# Editing a nanobody against a Pseudomonas metalloprotease inhibitor

The target is an AprI/Inh family metalloprotease inhibitor from Pseudomonas.

Target sequence: MASSLLLPSRESLAGQWQLSVNDGSAQICVLELCVQAPTLAGDLQCAARLLGQQPGSWEPTPDGLWLFDQEGNGLVHLNRQGTRYTASGKRGELTFSRDVRD

Starting nanobody, numbered sequentially along the chain: EVQLLESGGGEVQPGGSLRLSCAASGFTLSDYYMSWYRQAPGKQREWVSTIFPSGYTNYAESVKGRFTISRDNAKNTLYLQMSSLRAEDTAVYYCAKLEFIENELGWPGITPKYWGQGTLVTVKP

This is the structural model for those sequences.
Amino acid sequence: MASSLLLPSRESLAGQWQLSVNDGSAQICVLELCVQAPTLAGDLQCAARLLGQQPGSWEPTPDGLWLFDQEGNGLVHLNRQGTRYTASGKRGELTFSRDVRD
Amino acid sequence: EVQLLESGGGEVQPGGSLRLSCAASGFTLSDYYMSWYRQAPGKQREWVSTIFPSGYTNYAESVKGRFTISRDNAKNTLYLQMSSLRAEDTAVYYCAKLEFIENELGWPGITPKYWGQGTLVTVKP
């Protein structure tokens, strides 16, 4: 029982991820989750179009993952579904995934 | 009716410690995301730490390992324990009550809505 909460480590989540919405758009935003600042890189303008504001950082939670802007606002909480993270909204389902095509 | 009152700031030597308190009234503190922010003179306000309703905590990289956010639900009070303080930690520290906001695209977000008056922490050069 020496492990922390059920929180995945930042190192285990670091790497290249894809952000998309299932609204008929073919747009996929490729982002890089980094352990050190800047903790979020990649096609941030693409992400801003999907999210409404440009994300600047990320934080895991026991049940998901937050994307934050640079002013401390949480832009979206994505719920963990296996190896993917998702959120529901008016546009449909936002999906954040890596290494595996769905 | 939501009120947040910070206290515990002061002057401290480098490497020293302080504990900040934020007394909350008008709401049950443990039902909400609560955060600490800080603003150094001439700089933009920056996020420091958040405690979730579940009790999970998160920290800005610059303070990770040195600061600890906590709460005492019986006293309806939020805390920030600061250690290994450095000159760059000099700032006015604010507690904030965050609230869910659905953005114009419908995603479930969160943003600070209510702020305390702030408490000054000065780390001597």

All structures and binding effects here come from computation, and none has been measured.

## The CDR3 loop

Will N103F+W107Q let the binder engage the target more strongly? No, far less strongly, the prediction says. In the starting design, binder Asn103 hydrogen-bonds to the backbone of target Leu51. Binder Trp107 nestles among target Val21, Leu51, Val76, Ser88, Gly89, Arg91 and Leu94, and hydrogen-bonds to the Leu50 backbone. The variant has no reliable placement, and either edit could be responsible.

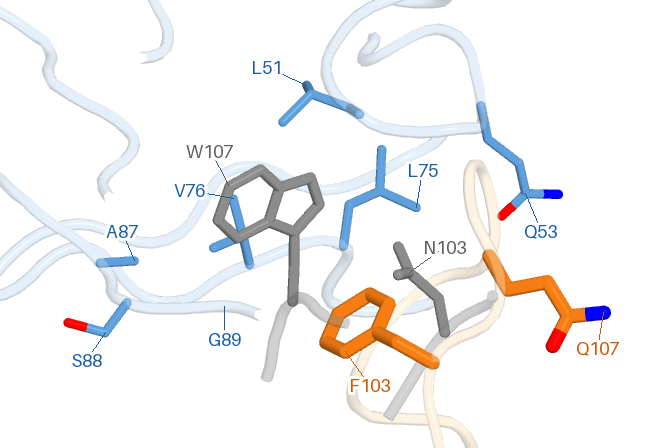
N103F+W107Q overlaid on the earlier pose near target Leu51, Val76 and Ser88, with old side chains gray, new ones orange and target residues blue. These views use one predicted model apiece and draw its polar contacts as dashes; a bond that most other predictions lack is treated as absent in the text.

What's the verdict on W107V alone? Unfavourable, with much weaker predicted binding. Again no dependable pose emerges. Valine is hydrophobic but small, so it probably cannot span the largely nonpolar patch that the rings cover. The starting design remains the running best.

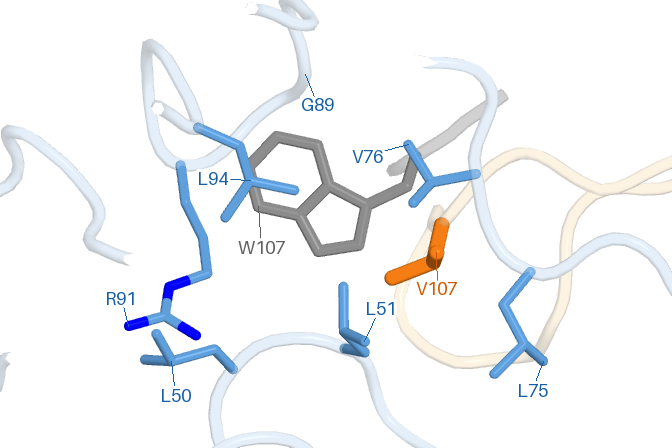
W107V overlaid on the earlier pose, beside target Leu50, Leu51, Val76 and Leu94.

Does P108V weaken or strengthen the binder's grip? It strengthens the modelled grip, and this variant becomes the running best. Binder Pro108 rests on target Val76 and shares a backbone hydrogen bond with His77. Valine only grazes target Leu75, Val76 and His77, while binder Trp107 loses touch with target Ser88. These contacts don't explain the gain.

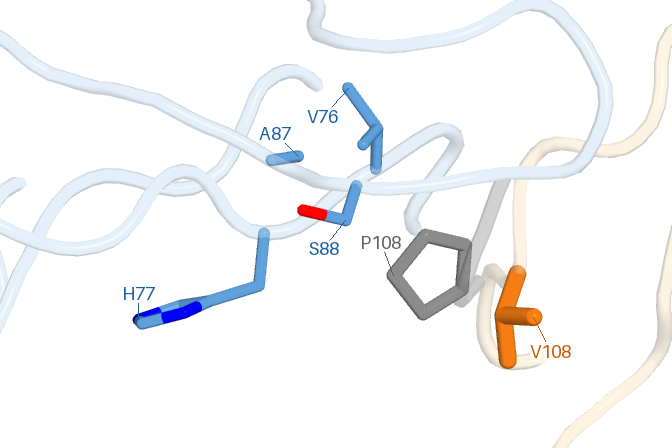
P108V beside target Val76, His77, Ala87 and Ser88.

## Around target Trp66 and Leu51

Will F52L+S54T+I110S make the binder hold on more strongly? No, far less strongly in the model. In CDR2, Phe52 lies against target Thr61 and Trp66 and Ser54 brushes target Met1, but neither replacement keeps a steady contact. In CDR3, Ser110 retains isoleucine's contact with target Trp66 and its backbone bond to Gly74. The lost ring is one suspect, though this step cannot separate the edits.

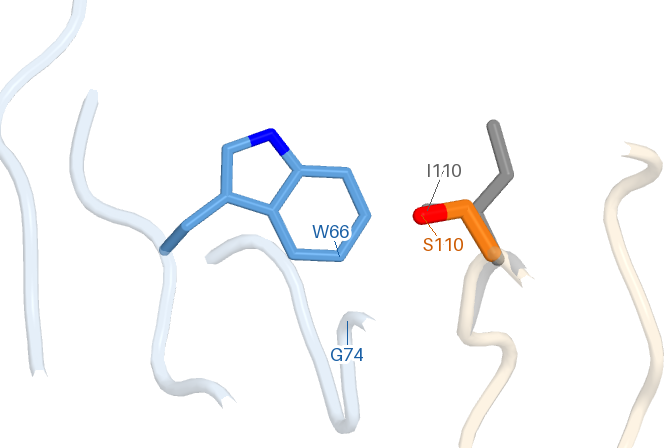
I110S beside target Trp66 and Gly74.

What's the verdict on E102D+L105E+W107S, all in CDR3? Unfavourable: computed binding falls sharply, leaving no trustworthy pose. Beforehand, binder Glu102 forms a salt bridge with target Lys90, and binder Leu105 leans on target Leu51 and Gly52. Given the result for W107V, removing the tryptophan may be enough to account for the drop.

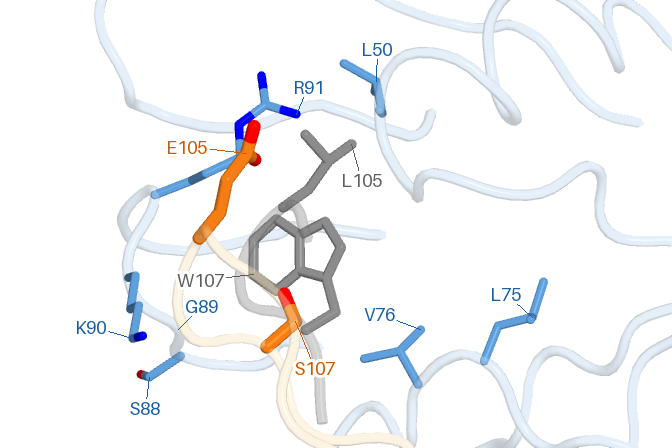
L105E+W107S overlaid on the earlier pose, near target Leu50, Val76, Lys90 and Arg91.

Does F52V loosen or tighten the grip? It loosens the predicted grip. Valine gives up the ring's contacts with target Thr61 and Trp66, and nearby binder Tyr56 loses its hydrogen bond to the backbone of target Pro60. Leucine also failed to hold a contact here, which suggests that this CDR2 site needs the reach of an aromatic ring.

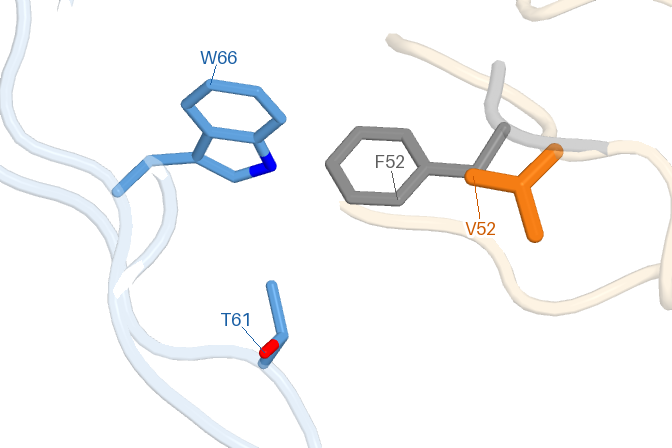
F52V beside target Thr61 and Trp66.

Will Y33I+L105D+G109N give a stronger hold on the target? No, a far weaker one is predicted, with no settled placement. In the running best, CDR1's Tyr33 sits against target Trp66, binder Leu105 meets target Leu51 and Gly52, and binder Gly109 skims target Trp66 and Gly74 through Val76. A lost ring, an added charge or crowding could each contribute.

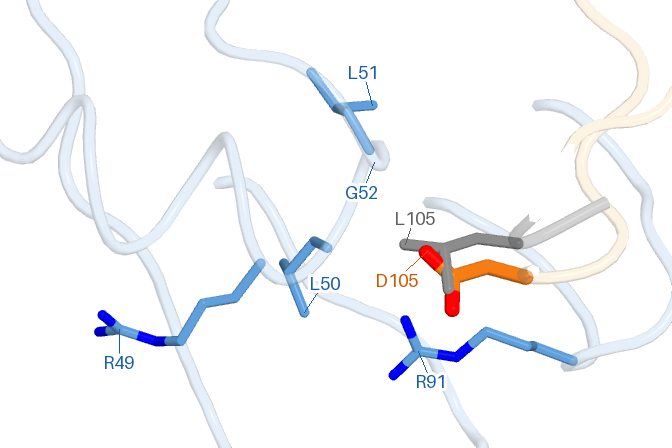
L105D near target Arg49, Leu51, Gly52 and Arg91.

How does L105V fare? It's neutral, with expected binding about the same, so the running best keeps leucine. Valine touches the same target residues, Leu51 and Gly52, and binder Trp107 regains contact with target Ser88. A shorter hydrophobic side chain appears to be enough at this CDR3 position.

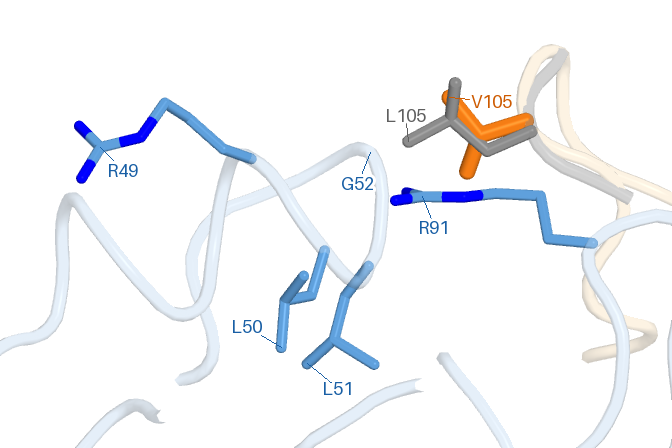
L105V near target Leu50, Leu51 and Gly52.

Does Y33D weaken or strengthen the hold? It greatly weakens the computed hold. Aspartate loses tyrosine's contact with target Trp66, and the effect spreads to CDR2: binder Phe52 and Tyr56 both leave target Thr61, and Tyr56 loses its bond to the backbone of target Pro60. A short, charged side chain is probably a poor partner for tryptophan's broad face.

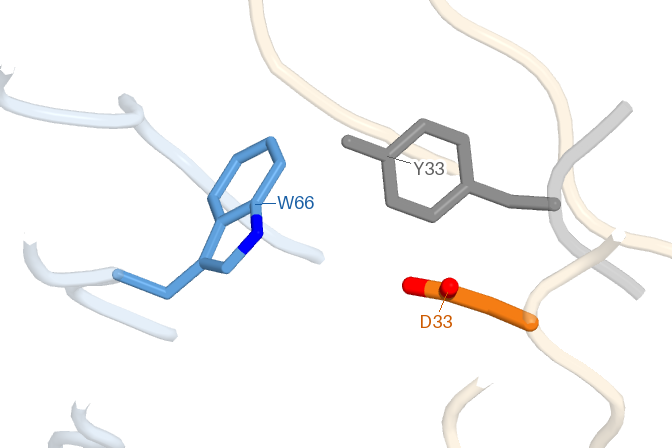
Y33D beside target Trp66.

## CDR3 along the target's strands

Will W107Y let the binder engage more strongly? Yes, more strongly in the prediction, and the edit joins the running best. Tyrosine contacts target Val76, Ser88, Gly89 and Leu94, giving up Val21, Leu51, Arg91 and the bond to Leu50.

Elsewhere, binder Tyr33 gains a hydrogen bond to target Trp66, and framework Tyr37 shifts its bond from the backbone of target Gly72 to that of Glu71. Binder Phe52 comes away from target Thr61 and Trp66. The smaller ring may cover the patch well enough while letting the whole binder settle differently.

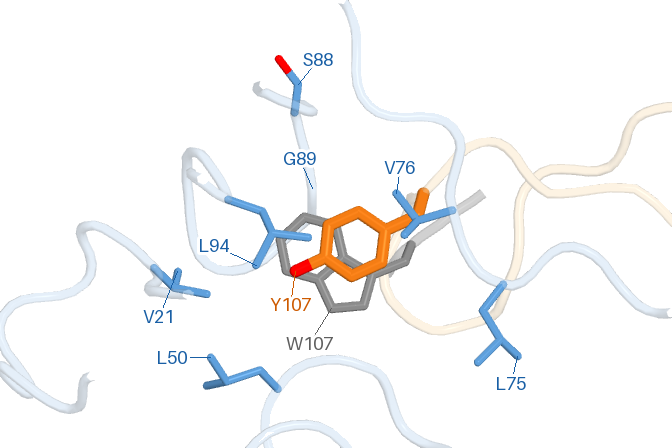
W107Y among target Val21, Val76, Ser88, Gly89 and Leu94.

What's the verdict on E104W+L105S? Unfavourable, with far weaker modelled binding. Binder Glu104 and Leu105 use their backbones to hydrogen-bond with target Lys90, and the variant loses that link. Trp104 finds no lasting partner, while Ser105 stays against target Leu51 and bonds to the backbones of Leu50 and Leu51. The loop seems to shift away from Lys90, though neither edit can be singled out.

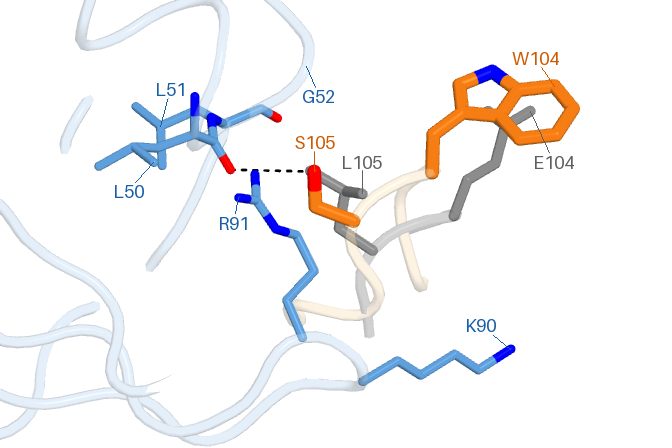
E104W+L105S near target Leu50, Leu51, Lys90 and Arg91.

Does G109A loosen or tighten the grip? Neither: the predicted grip is essentially unchanged, and glycine stays. Like glycine, alanine only brushes target Trp66, Gly74 and Leu75. There appears to be room for a methyl group, but little for it to do.

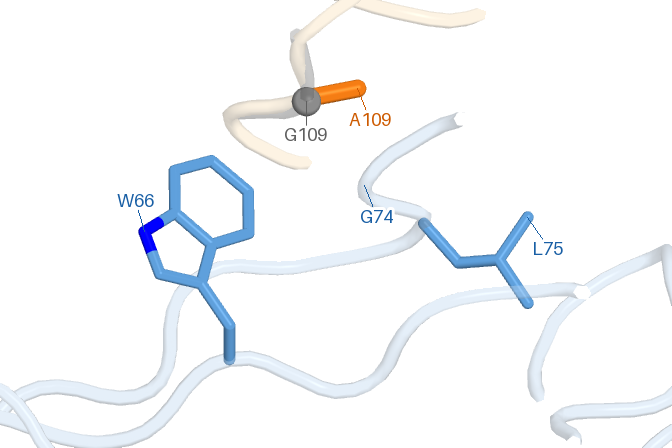
G109A beside target Trp66, Gly74 and Leu75.

Will V108L+I110H make the binder engage more strongly? No, far less strongly, according to the model. The edited positions keep their backbone bonds to target His77 and Gly74, and histidine extends its packing from target Trp66 to Phe68 and Gly74. However, binder Asn103 loses its bond to the backbone of target Leu75. Extra bulk at either position may push the loop out of place.

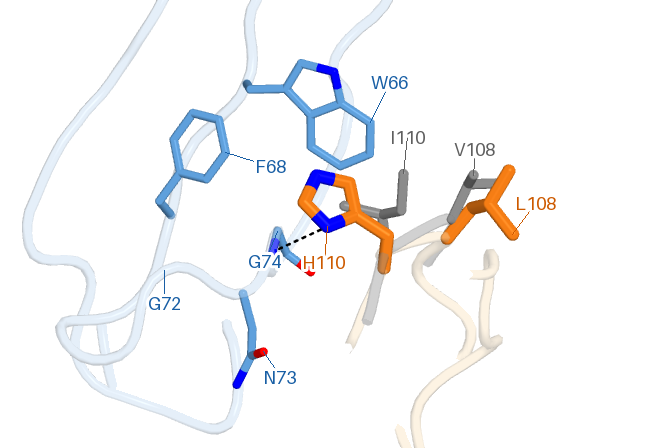
V108L+I110H with target Trp66, Phe68 and Gly74.

What's the verdict on I110S by itself? Unfavourable, with weaker predicted binding. Serine keeps the contact with target Trp66 and the backbone pairing with Gly74, and its hydroxyl also bonds to that glycine's backbone. The contacts don't explain the loss, although serine does offer Trp66 less nonpolar surface than isoleucine.

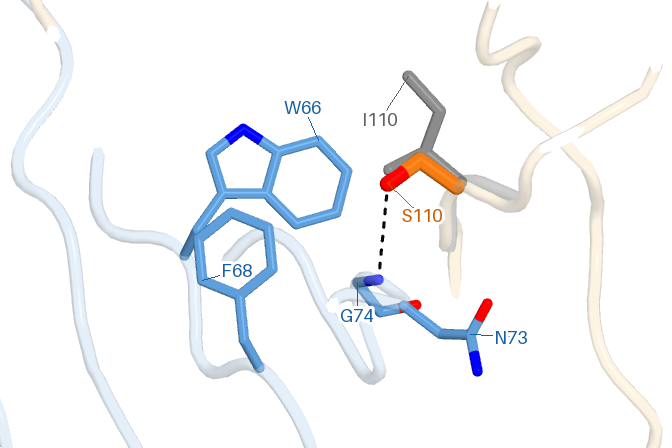
I110S near target Trp66, Phe68, Asn73 and Gly74.

## CDR1, CDR2 and the flanks of CDR3

Does Y33F+N58Q+I110S weaken or strengthen the grip? It strengthens the computed grip, and all three edits carry forward. Binder Phe33 gives up tyrosine's hydrogen bond to target Trp66 but lies against Phe68 as well as Trp66. In CDR2, Asn58 only grazes target Ser57 and Glu59, whereas the longer Gln58 reaches target Pro38 and hydrogen-bonds to Ser57 and the Trp58 backbone.

Binder Ser110 makes the same contacts as in the previous step. Since it hurts alone, the gain probably comes from Y33F, N58Q or the combination.

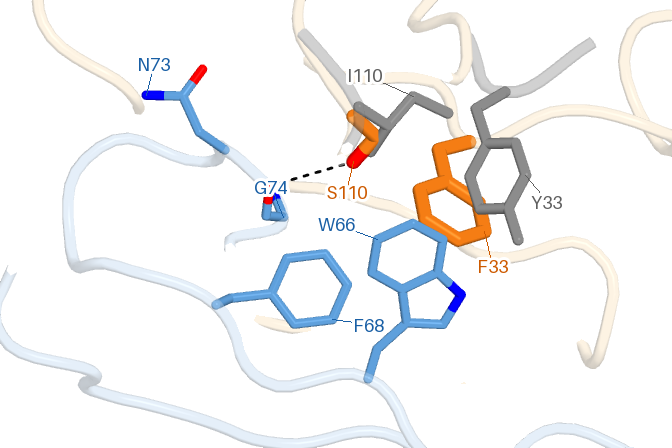
Y33F+I110S near target Trp66, Phe68 and Gly74.

Will S30G+Y56N let the binder hold the target more strongly? Yes, the model has it binding more strongly, making this the running best. CDR1 position 30 has no stable contact before or after. In CDR2, Asn56 loses tyrosine's contact with target Pro60, stays against Arg10 and Glu59, and adds a hydrogen bond to Glu59. A compact amide plausibly suits these charged neighbours, but glycine could also matter through loop shape.

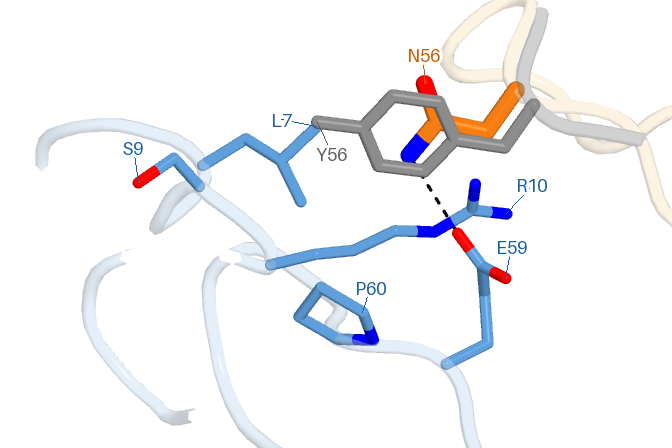
Y56N near target Arg10, Glu59 and Pro60.

How does S54L+L105E fare? It's neutral: predicted binding hardly moves, and neither edit is kept. Binder Ser54 just skims target Leu7, while leucine settles against Leu7 and Pro62. Binder Glu105 keeps the contact with target Leu51 and the backbone bond to Lys90, and adds Gly52. Meanwhile, binder Asn56 loses touch with target Arg10. Gains and losses may cancel, but position 105 can evidently carry a charge in this setting.

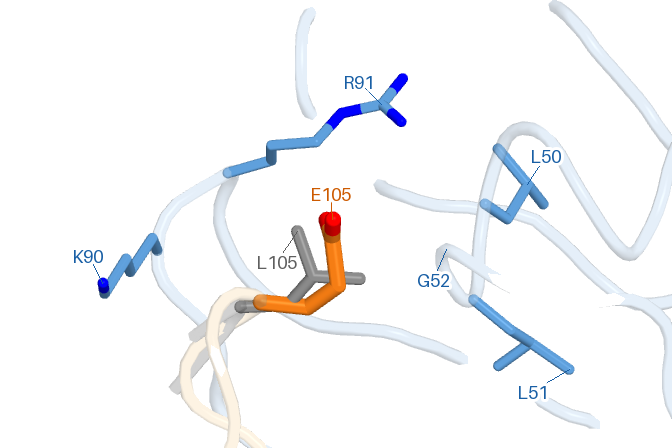
L105E near target Leu51, Gly52 and Lys90.

Does T57Y loosen or tighten the hold? Neither, as the expected hold is much the same, so threonine stays. This CDR2 position hydrogen-bonds to target Arg10 through its backbone with either residue, which is probably why the side chain matters little.

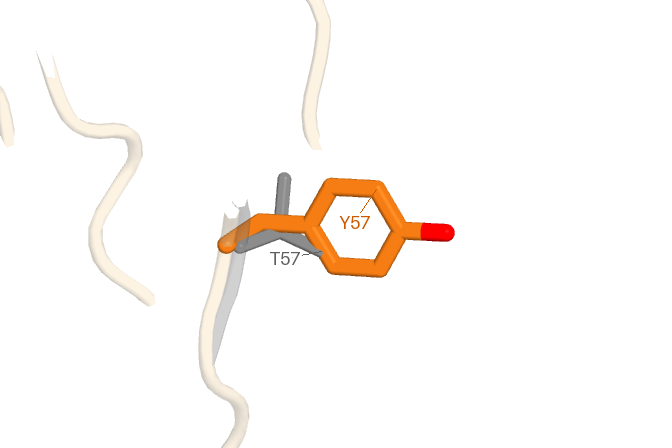
T57Y, with no target residue near enough to be drawn.

What's the verdict on T111V+P112Q? Unfavourable, with much weaker computed binding and no convincing pose. In the running best, CDR3's Thr111 hydrogen-bonds to target Asn73, which binder Pro112 lightly touches. Valine lacks threonine's hydroxyl and glutamine lacks proline's rigidity, so either edit could unsettle this end of the loop.

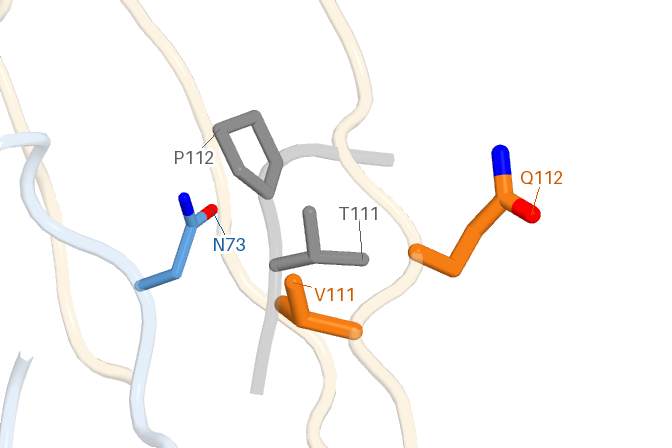
T111V+P112Q overlaid on the earlier pose, beside target Asn73.

## The interface as a whole

The best design overall carries S30G+Y33F+Y56N+N58Q+W107Y+P108V+I110S. It is predicted to bind far better than the start, with a confidently modelled interface.

Final sequence: EVQLLESGGGEVQPGGSLRLSCAASGFTLGDYFMSWYRQAPGKQREWVSTIFPSGNTQYAESVKGRFTISRDNAKNTLYLQMSSLRAEDTAVYYCAKLEFIENELGYVGSTPKYWGQGTLVTVKP

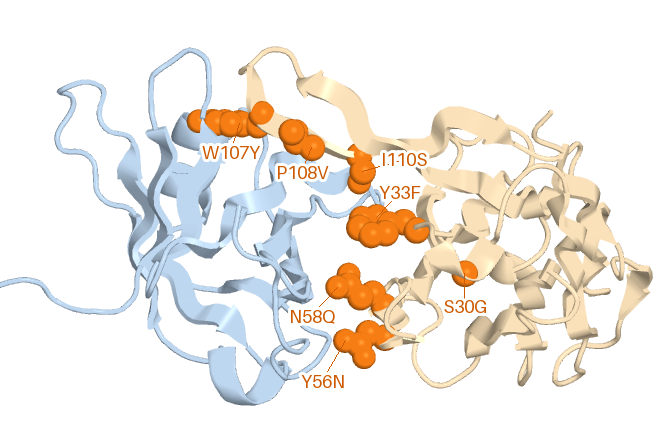
The final complex, with the target pale blue, the binder pale orange and side chains that differ from the start as orange spheres.

The predictions favour aromatic side chains at binder positions 107, 33 and 52. Tyrosine does best at 107, over target Val76, Ser88, Gly89 and Leu94. Position 33 wants phenylalanine or tyrosine against target Trp66, and position 52 prefers phenylalanine, which ends up beside target Glu59 and Phe68.

Around these rings, the favoured design is held by hydrogen bonds. CDR3 pairs its backbone with target Gly74, His77 and Lys90, with valine preferred to proline at binder position 108, and binder Thr111 bonds to target Asn73. In CDR2, the amides Asn56 and Gln58 meet the polar patch around target Ser57 and Glu59, although each arrived alongside other edits. Binder positions 57, 105 and 109 tolerate some substitutions without benefit.

The predictions argue against swapping the key rings for small or nonaromatic side chains. They also suggest caution with paired edits at binder positions 104 and 105, 108 and 110, or 111 and 112. Even Ser110 deserves a second look: it is part of the best design, yet on its own it lowers predicted binding.